The target is the uncharacterized lipoprotein syc1174_c from Synechococcus sp.

Target sequence: CAVGGYAGDALPLARAIASVSDRLITHPNVMNGASLYWPLPNVAYVEGYALDRFAAGDWQLQPVHCNRIGLLLDAAIEPELRIRHQQVAEAAQATLGLSVTAAVITDAPLGVTLRQADSGSTWGTIDRPDSLLRAADQLLKAGCEAIAVIARFPDDPGAIALQDYRQGQGVDPLAGAEAVISHLIVREFQVPCAHAPALQPLPLDASISPRSAAEELGHTFLPCVLAGLSRAPRYRSATESIAESIRPESVDVVIAPETAIGGPGILHWAARGIPILAVAENRSTLDLRPVDLGVPVQHLQTHLEAVGWLAAYKAGLDPAALSPGDRRLSYLNHSVQQATSG

Starting minibinder sequence: SPEELKKLAEEIAKKLAEELAKELGVKVEVEVTVDGNRVTILILVTVDGKRKVQFMVVEADDPEKLAEEIKERIEELLKELKEELEKKLE

Structure prediction before any mutation:
């Protein structure tokens, strides 16, 4: 059983990779709002902290048929917005066949704040992380197997940074806080978790990037989170004996943007000798080179090349055979290759 | 490089967290995540059984500027925590 790699791009890429893989393990940012349009049965959503634990060999992944999803709602959400998210969850259950078995409102507002420093960086706080964790614990005790968090985020978390992101530039200013929230729950409880921030609807923008618009068209951000969590594998300790688990040793290839190669998960894969396909397609990649890994990374210019690489690999080919040029034999007795004197 | 940024951020954060833990008797945990040019620093502080999370997300091309900014933010956190504990003693 083969396992696919990481990709930071939209659903079309995930579909292409999945079509040439036995299994693709990926992060929710790859399967954003577009996941509502195209279910991918061999793709597994794994939260970032859990993915690092998997890459490190601390955790294995147990495939599931369907998770019972618990909905965790921040007490700070206004009643009208809460009803919107409740309706979306119920609609996703009815129309996608998901199981959303319980909901809890936190016992205190979580107090998510965001600030933007003069440098353009974002920082912030979560005032009541224990309220978040207590709510998660209630859902787990009620039998939920995965947690969807809806936290109330500021509507304007540094307007310039959000505007740039909507135009296809810069960093999503919300993503850091979203990652922190899911990280806290996965670290504490070892269960699949994702988050959909509660915001007032964003204004129409005629110049919005289509990829950003896809995230906004789902009425809320919640439906794609639920779709991803429905079949997210369970996180188990690597020491457990579990039939049909996905172990790091079964991963054949890792695909990542060149901008992500320095992450701790990628370093673990490099140490295992797993082929790492570093894709440069998202504009400039001039600043980030993985030469310090000590293991060669396969640099590719486009995601299409990565799909082709996988197709050749799955067909039993050495993908290098598809590159132009001849490959020459290297004799272990060096003097044979350079015998020119007599 | 991103690896150098992560190591530097971790060293600074852990040193300051140790100082805070010793001086104030609180538990401090720091986690650093790097994803391309994006650095996320998570600081968990436990005071009297209550936890508080501070985080910082930076996208930067310059390791020295990033390191200075990380140090400043962590030092600000330390000062805020000291002030909060001083208010309790009043």
């Amino acid at each position: 059983c083969a396992v696919g790699g990481y990709a930071g791009d939209a659903l079309p890429l995930a579909r292409a990779i999945a079509s040439v893989s036995d299994r693709l393990i990926t992060h929710p940012n790859v399967m954003n709002g577009a996941s509502l349009y195209w279910p991918l049965p061999n793709v597994a959503y794994v939260e970032g902290y859990a993915l690092d634990r998997f890459a490190a060999g601390d955790w294995q992944l147990q495939p599931v048929h369907c998770n019972r999803i618990g909905l965790l709602l921040d007490a700070a959400i206004e009643p009208e917005l809460r009803i919107r998210h409740q309706q979306v969850a119920e609609a996703a259950q009815a129309t996608l066949g998901l199981s959303v078995t319980a909901a809890v409102i936190t016992d205190a507002p979580l107090g998510v704040t965001l600030r933007q420093a003069d440098s353009g960086s974002t920082w912030g706080t979560i005032d009541r992380p224990d309220s978040l964790l207590r709510a998660a614990d209630q859902l787990l005790k009620a039998g939920c197997e995965a947690i969807a968090v809806i936290a109330r985020f500021p509507d304007d978390p540094g307007a310039i940074a959000l505007q740039d992101y909507r135009q296809g530039q810069g960093v999503d200013p919300l993503a850091g806080a979203e990652a922190v929230i899911s990280h806290l729950i996965v670290r504490e409880f070892q269960v699949p978790c994702a988050h959909a921030p509660a915001l007032q609807p964003l204004p129409l923008d005629a110049s919005i990037s289509p990829r950003s618009a896809a995230e906004e068209l789902g009425h809320t951000f919640l439906p794609c989170v639920l779709a991803g969590l429905s079949r997210a594998p369970r996180y188990r300790s690597a020491t457990e004996s579990i039939a049909e688990s996905i172990r790091p040793e079964s991963v054949d290839v890792v695909i990542a943007p060149e901008t992500a190669i320095g992450g701790p998960g990628i370093l673990h894969w490099a140490a295992r000798g797993i082929p790492i396909l570093a894709v440069a397609e998202n504009r400039s990649t001039l600043d980030l080179r993985p030469v310090d890994l000590g293991v060669p990374v396969q640099h590719l210019q486009t995601h299409l090349e990565a799909v082709g690489w996988l197709a050749a690999y799955k067909a039993g080919l050495d993908p290098a055979a598809l590159s132009p040029g001849d490959r020459r034999l290297s004799y272990l007795n060096h003097s044979v290759q350079q015998a020119t004197s007599g | 490089s991103p690896e150098e940024l992560k190591k530097l951020a971790e060293e600074i954060a852990k040193k300051l967290a140790e100082e805070l833990a010793k001086e104030l008797g609180v538990k401090v945990e720091v986690e650093v995540t790097v994803d391309g040019n994006r650095v996320t620093i998570l600081i968990l502080v436990t005071v009297d059984g209550k936890r508080k999370v501070q985080f910082m997300v930076v996208e930067a091309d310059d390791p020295e500027k990033l390191a200075e900014e990380i140090k400043e933010r962590i030092e600000e956190l330390l000062k805020e925590l000291k002030e909060e504990l001083e208010k309790k003693l009043e």

All structures and binding effects described here are predicted by computation, and none has been measured.

## Variant 1: Thr33→Leu

Thr33→Leu, on the binder's first strand, ranks about level with the starting design. Threonine has no steady partner, whereas leucine reaches target His183. Binder Leu42 loses its own contact with that histidine, so the mutation may simply trade one packing interaction for another. The starting design remains the current lead.

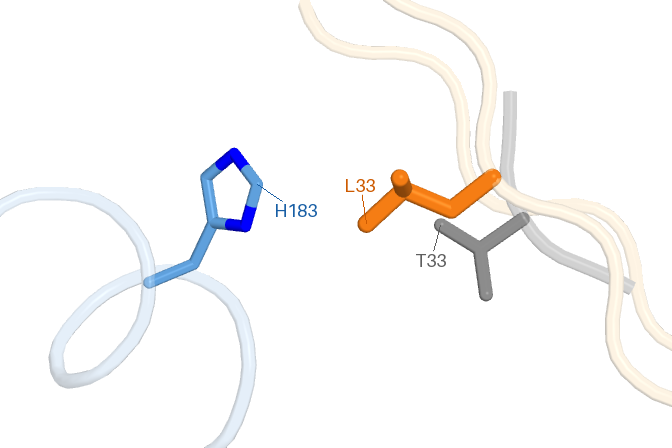
Thr33→Leu beside target His183, with the old side chain in gray, the new one in orange and the target in blue. Only one of the repeated predictions is pictured each time, with dashes for its possible hydrogen bonds; only those that persist from model to model count as bonds in the text.

## Variant 2: Thr33→Ser

Thr33→Ser makes no appreciable difference to predicted binding. Serine keeps the hydroxyl and drops the methyl group, and neither residue engages the target consistently. Position 33 seems to contribute little in this pose, and threonine stays.

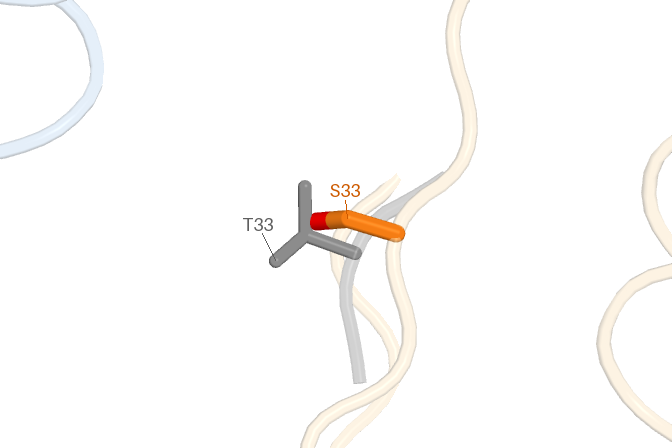
Thr33→Ser, with no target residue near enough to be drawn.

## Variant 3: Gln54→His

Gln54→His gives a large predicted gain and becomes the current lead. The position lies on the binder's third strand, which pairs with a target strand through backbone hydrogen bonds. Both glutamine and histidine rest against target Thr125, and the only other change is that binder Met56 loses its packing against target Trp123. These contacts do not explain the gain.

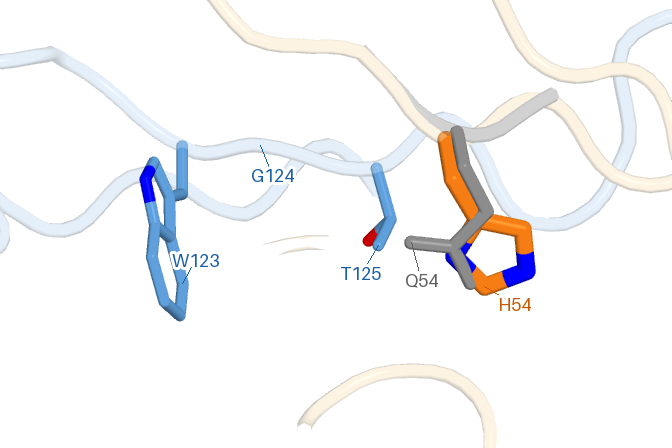
Gln54→His alongside target Trp123, Gly124 and Thr125.

## Variant 4: Val53→Phe + Phe55→Met

Val53→Phe + Phe55→Met ranks far worse than the current lead and is dropped. In the lead, these third-strand residues form backbone hydrogen bonds with target Ile126 and Gly124, respectively. Binder Val53 also fits against target Pro129 and Leu184, while binder Phe55 lies between the target's strands (Leu114, Gly124, Thr125) and a helix (Ala177, Val180).

The variant cannot be placed on the target with confidence. Phenylalanine may crowd the first site, or flexible methionine may fill the second less well than a ring, but the two effects cannot be separated.

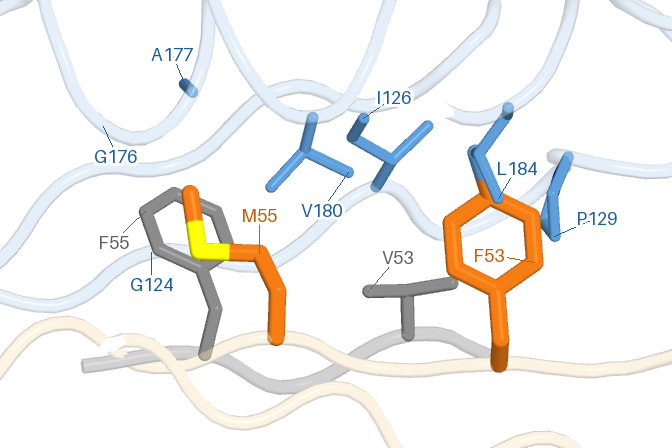
Val53→Phe + Phe55→Met among target Gly124, Ile126, Pro129, Ala177, Val180 and Leu184.

## Variant 5: Asn37→Lys

With Asn37→Lys, the ranking is essentially unchanged. In the loop between the binder's first two strands, asparagine only grazes target Thr259 and Val291, and the longer lysine lies against target Leu288. Lysine forms no salt bridge and contacts elsewhere come and go, apparently with no net benefit. Asparagine is retained.

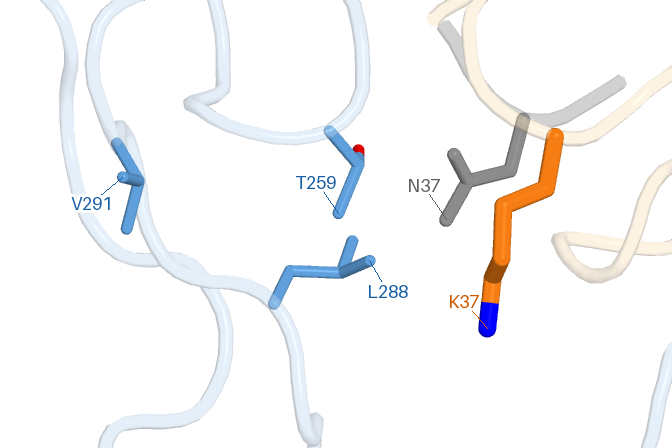
Asn37→Lys near target Thr259, Leu288 and Val291.

## Variant 6: Lys50→Gln + Met56→Ile

Lys50→Gln + Met56→Ile is neither superior nor inferior by the score, so the current lead stands. Position 50 has no lasting target contact with either side chain, and isoleucine at 56 brushes target Thr122 and Trp123 as lightly as methionine does. Both are on the third strand, but their weak involvement probably leaves room for substitution.

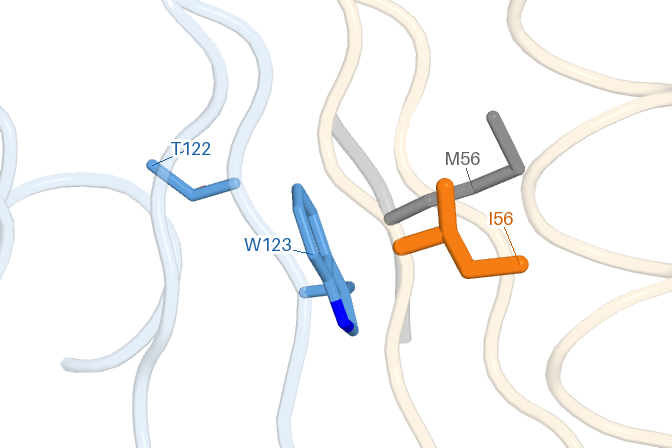
Met56→Ile next to target Thr122 and Trp123.

## Variant 7: Phe55→Lys + Met56→Gln

Phe55→Lys + Met56→Gln is a far poorer predicted binder and is not kept. No reliable pose emerges, so only the old contacts offer clues. Lysine would bring a charge into the largely nonpolar site lined by target Leu114, Ala177 and Val180, where shedding water would be costly. That makes position 55 a likelier cause than the lightly engaged position 56, although neither mutation is tested alone.

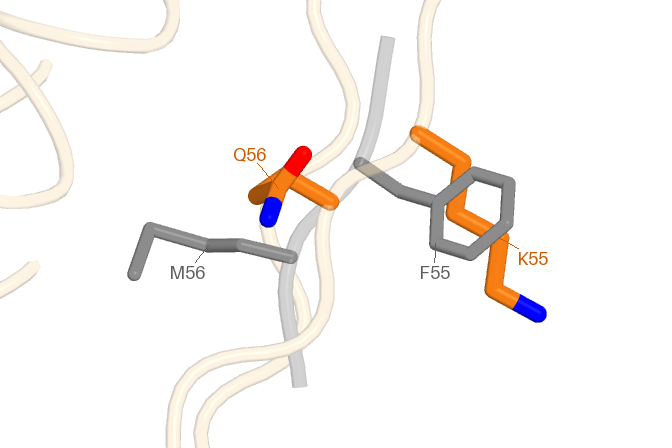
Phe55→Lys + Met56→Gln, with the old binder superimposed on the new pose and no target residue close enough to draw.

## Variant 8: Asp35→His + Arg51→Val + Lys52→His

Asp35→His + Arg51→Val + Lys52→His produces a large predicted loss. In the current lead, binder Arg51 and Lys52, early in the third strand, form salt bridges with target Asp130 and Asp127. Both bridges disappear: valine instead touches target Pro129, and His52 hydrogen-bonds to the backbone of target Asp127.

On the first strand, binder Asp35 only skims the target, while His35 gains a hydrogen bond to target Asp52. Losing the charge pairing with the acidic patch is a plausible cause, though the mutation at 35 could contribute. None of the three is carried forward.

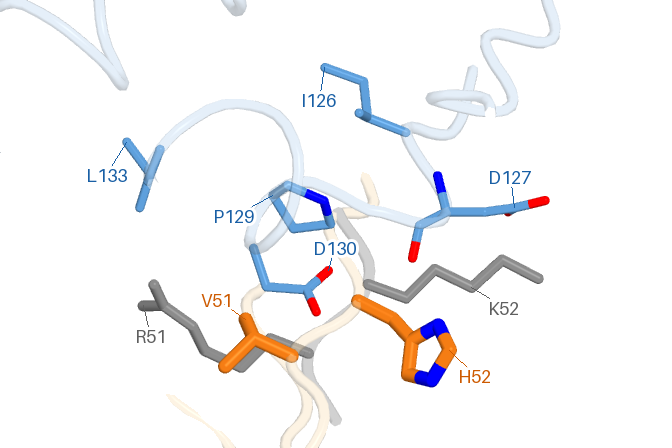
Arg51→Val + Lys52→His with target Ile126, Asp127, Pro129, Asp130 and Leu133.

## Variant 9: Thr40→Phe + Leu44→Tyr + Val53→Leu

Thr40→Phe + Leu44→Tyr + Val53→Leu ranks better and takes over as the current lead. On the second strand, Thr40 hardly reaches target Val180, whereas phenylalanine covers Ala179, Val180 and His183 on the target helix. Tyr44 exchanges leucine's glancing contact with target Arg187 for packing against target Pro129. Leu53 preserves valine's backbone hydrogen bond and packing, and adds packing against target Ile126.

The pose also shifts, bringing binder Pro2 against target Pro264 and Leu267. Fuller nonpolar coverage probably accounts for the improvement, but the credit belongs to the three mutations as a set.

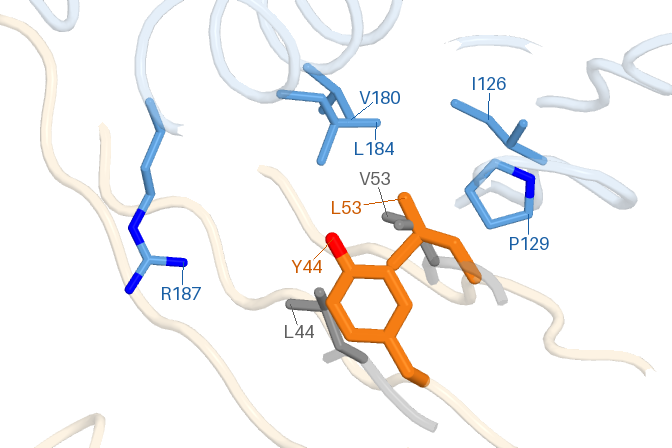
Leu44→Tyr + Val53→Leu with target Ile126, Pro129, Val180, Leu184 and Arg187.

## Variant 10: Arg73→Leu

Arg73→Leu is inferior by the score and is set aside. From the binder's second helix, arginine lies against target Trp123 and hydrogen-bonds to the backbone of target Gly124, although it also sits near the positive charge of target Arg115. Leucine removes that repulsion, but loses the hydrogen bond and scarcely meets the tryptophan. The lost contacts seem to outweigh the electrostatic relief.

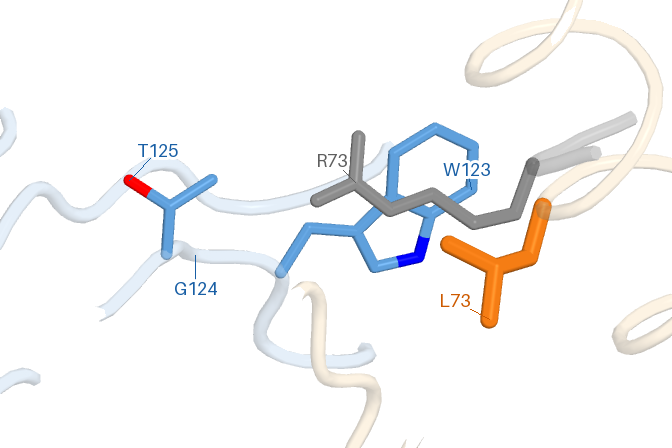
Arg73→Leu opposite target Trp123, Gly124 and Thr125.

## Variant 11: Arg73→Phe

Arg73→Phe brings a slight predicted gain and joins the current lead. Like leucine, phenylalanine gives up the hydrogen bond and removes the charge near target Arg115, but its ring maintains the packing against target Trp123. Binder Glu80 also picks up a salt bridge with that arginine. Taken together, the two substitutions suggest that removing the charge pays only if contact with the tryptophan survives.

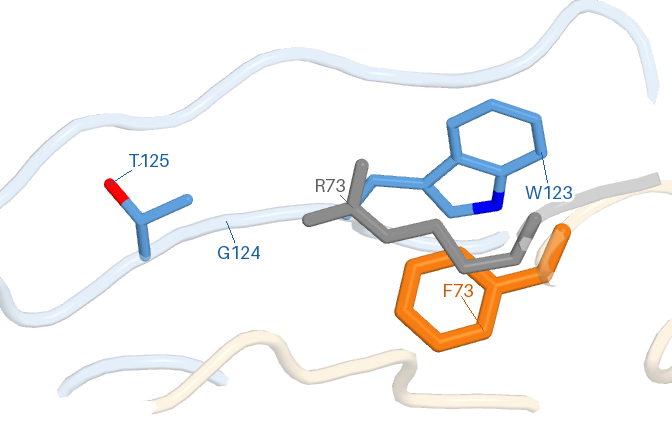
Arg73→Phe opposite target Trp123, Gly124 and Thr125.

## Variant 12: His54→Gln

His54→Gln, which restores the starting residue, ranks about the same as the current lead. Either side chain again rests on target Thr125. Histidine's large earlier advantage therefore appears to depend on context, perhaps because the packing added since then holds the strand well enough without it. His54 stays.

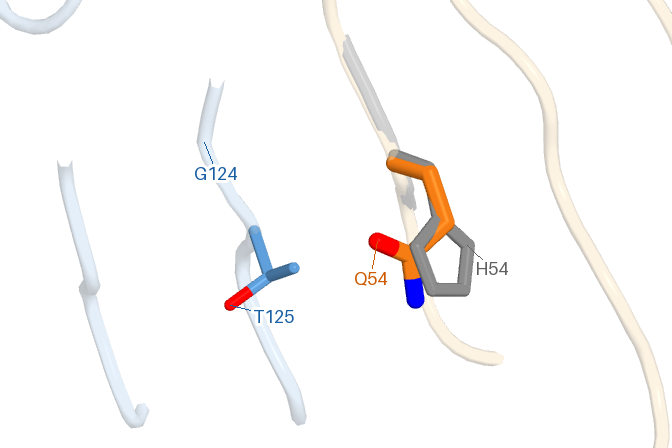
His54→Gln beside target Gly124 and Thr125.

## Variant 13: Ala60→Phe

Ala60→Phe leaves predicted binding about where it was and is not adopted. In the loop after the third strand, alanine makes only marginal contact with target Pro264, and phenylalanine settles against it. Meanwhile binder Glu59 and Glu72 lose their contacts with target Leu286 and Trp123, respectively, which may offset the added packing.

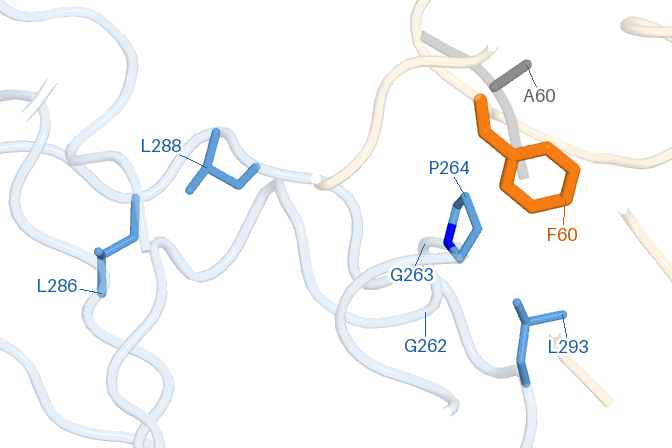
Ala60→Phe near target Gly262, Gly263, Pro264, Leu286 and Leu288.

## Variant 14: Glu69→Leu

Glu69→Leu is on a par with the current lead by the score. Glutamate, on the second helix, hydrogen-bonds to target Ser119 and Ser121, whereas leucine merely brushes Ser119. Those bonds seem to add little net stability, as often happens when water can satisfy the same polar groups. Glutamate is kept.

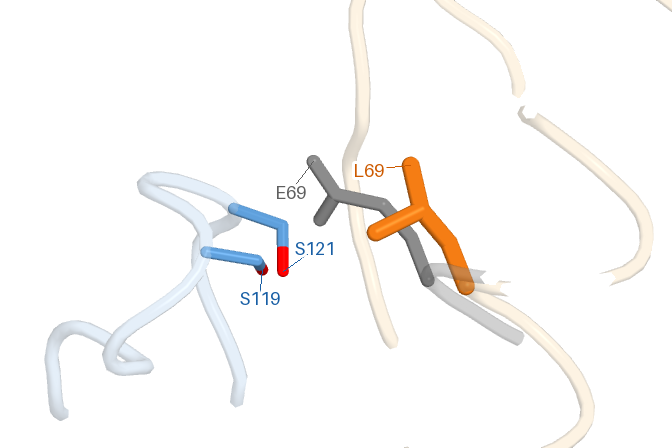
Glu69→Leu beside target Ser119 and Ser121.

## The final design and what the target favors

The best design overall is variant 11, carrying Thr40→Phe + Leu44→Tyr + Val53→Leu + Gln54→His + Arg73→Phe. It ranks far better than the start, and its interface is predicted with confidence.

Final sequence: SPEELKKLAEEIAKKLAEELAKELGVKVEVEVTVDGNRVFILIYVTVDGKRKLHFMVVEADDPEKLAEEIKEFIEELLKELKEELEKKLE

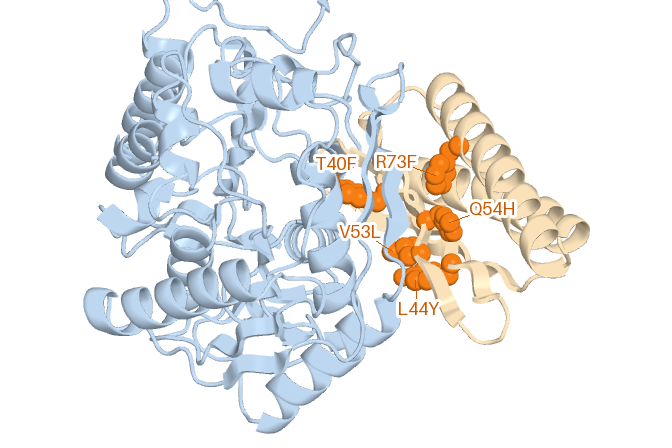
The whole final complex, with the target in pale blue, the binder in pale orange and the side chains that differ from the start as orange spheres.

The predictions favor a binder that extends the target's sheet, with the backbones of binder residues 53, 55 and 57 bonded to target Ile126, Gly124 and Thr122. Beside that pairing they favor nonpolar packing: phenylalanine at 55 between the target's strands and helix, and an aliphatic residue at 53. The best combination tried has Leu53 together with aromatic rings at 40 and 44, over target Val180 and Pro129.

Around this core, the preferred designs keep positive residues at binder positions 51 and 52, facing target Asp130 and Asp127, and a side chain at 73 that reaches target Trp123, with phenylalanine slightly ahead of arginine. Histidine is a sensible choice at 54, though its advantage fades in the final design. Binder positions 33, 37, 50, 56, 60 and 69 accept substitutions with little predicted effect, even when a contact is added.

The predictions argue against leucine at 73, and most strongly against the combinations that replace Phe55 or strip the positive charges from positions 51 and 52.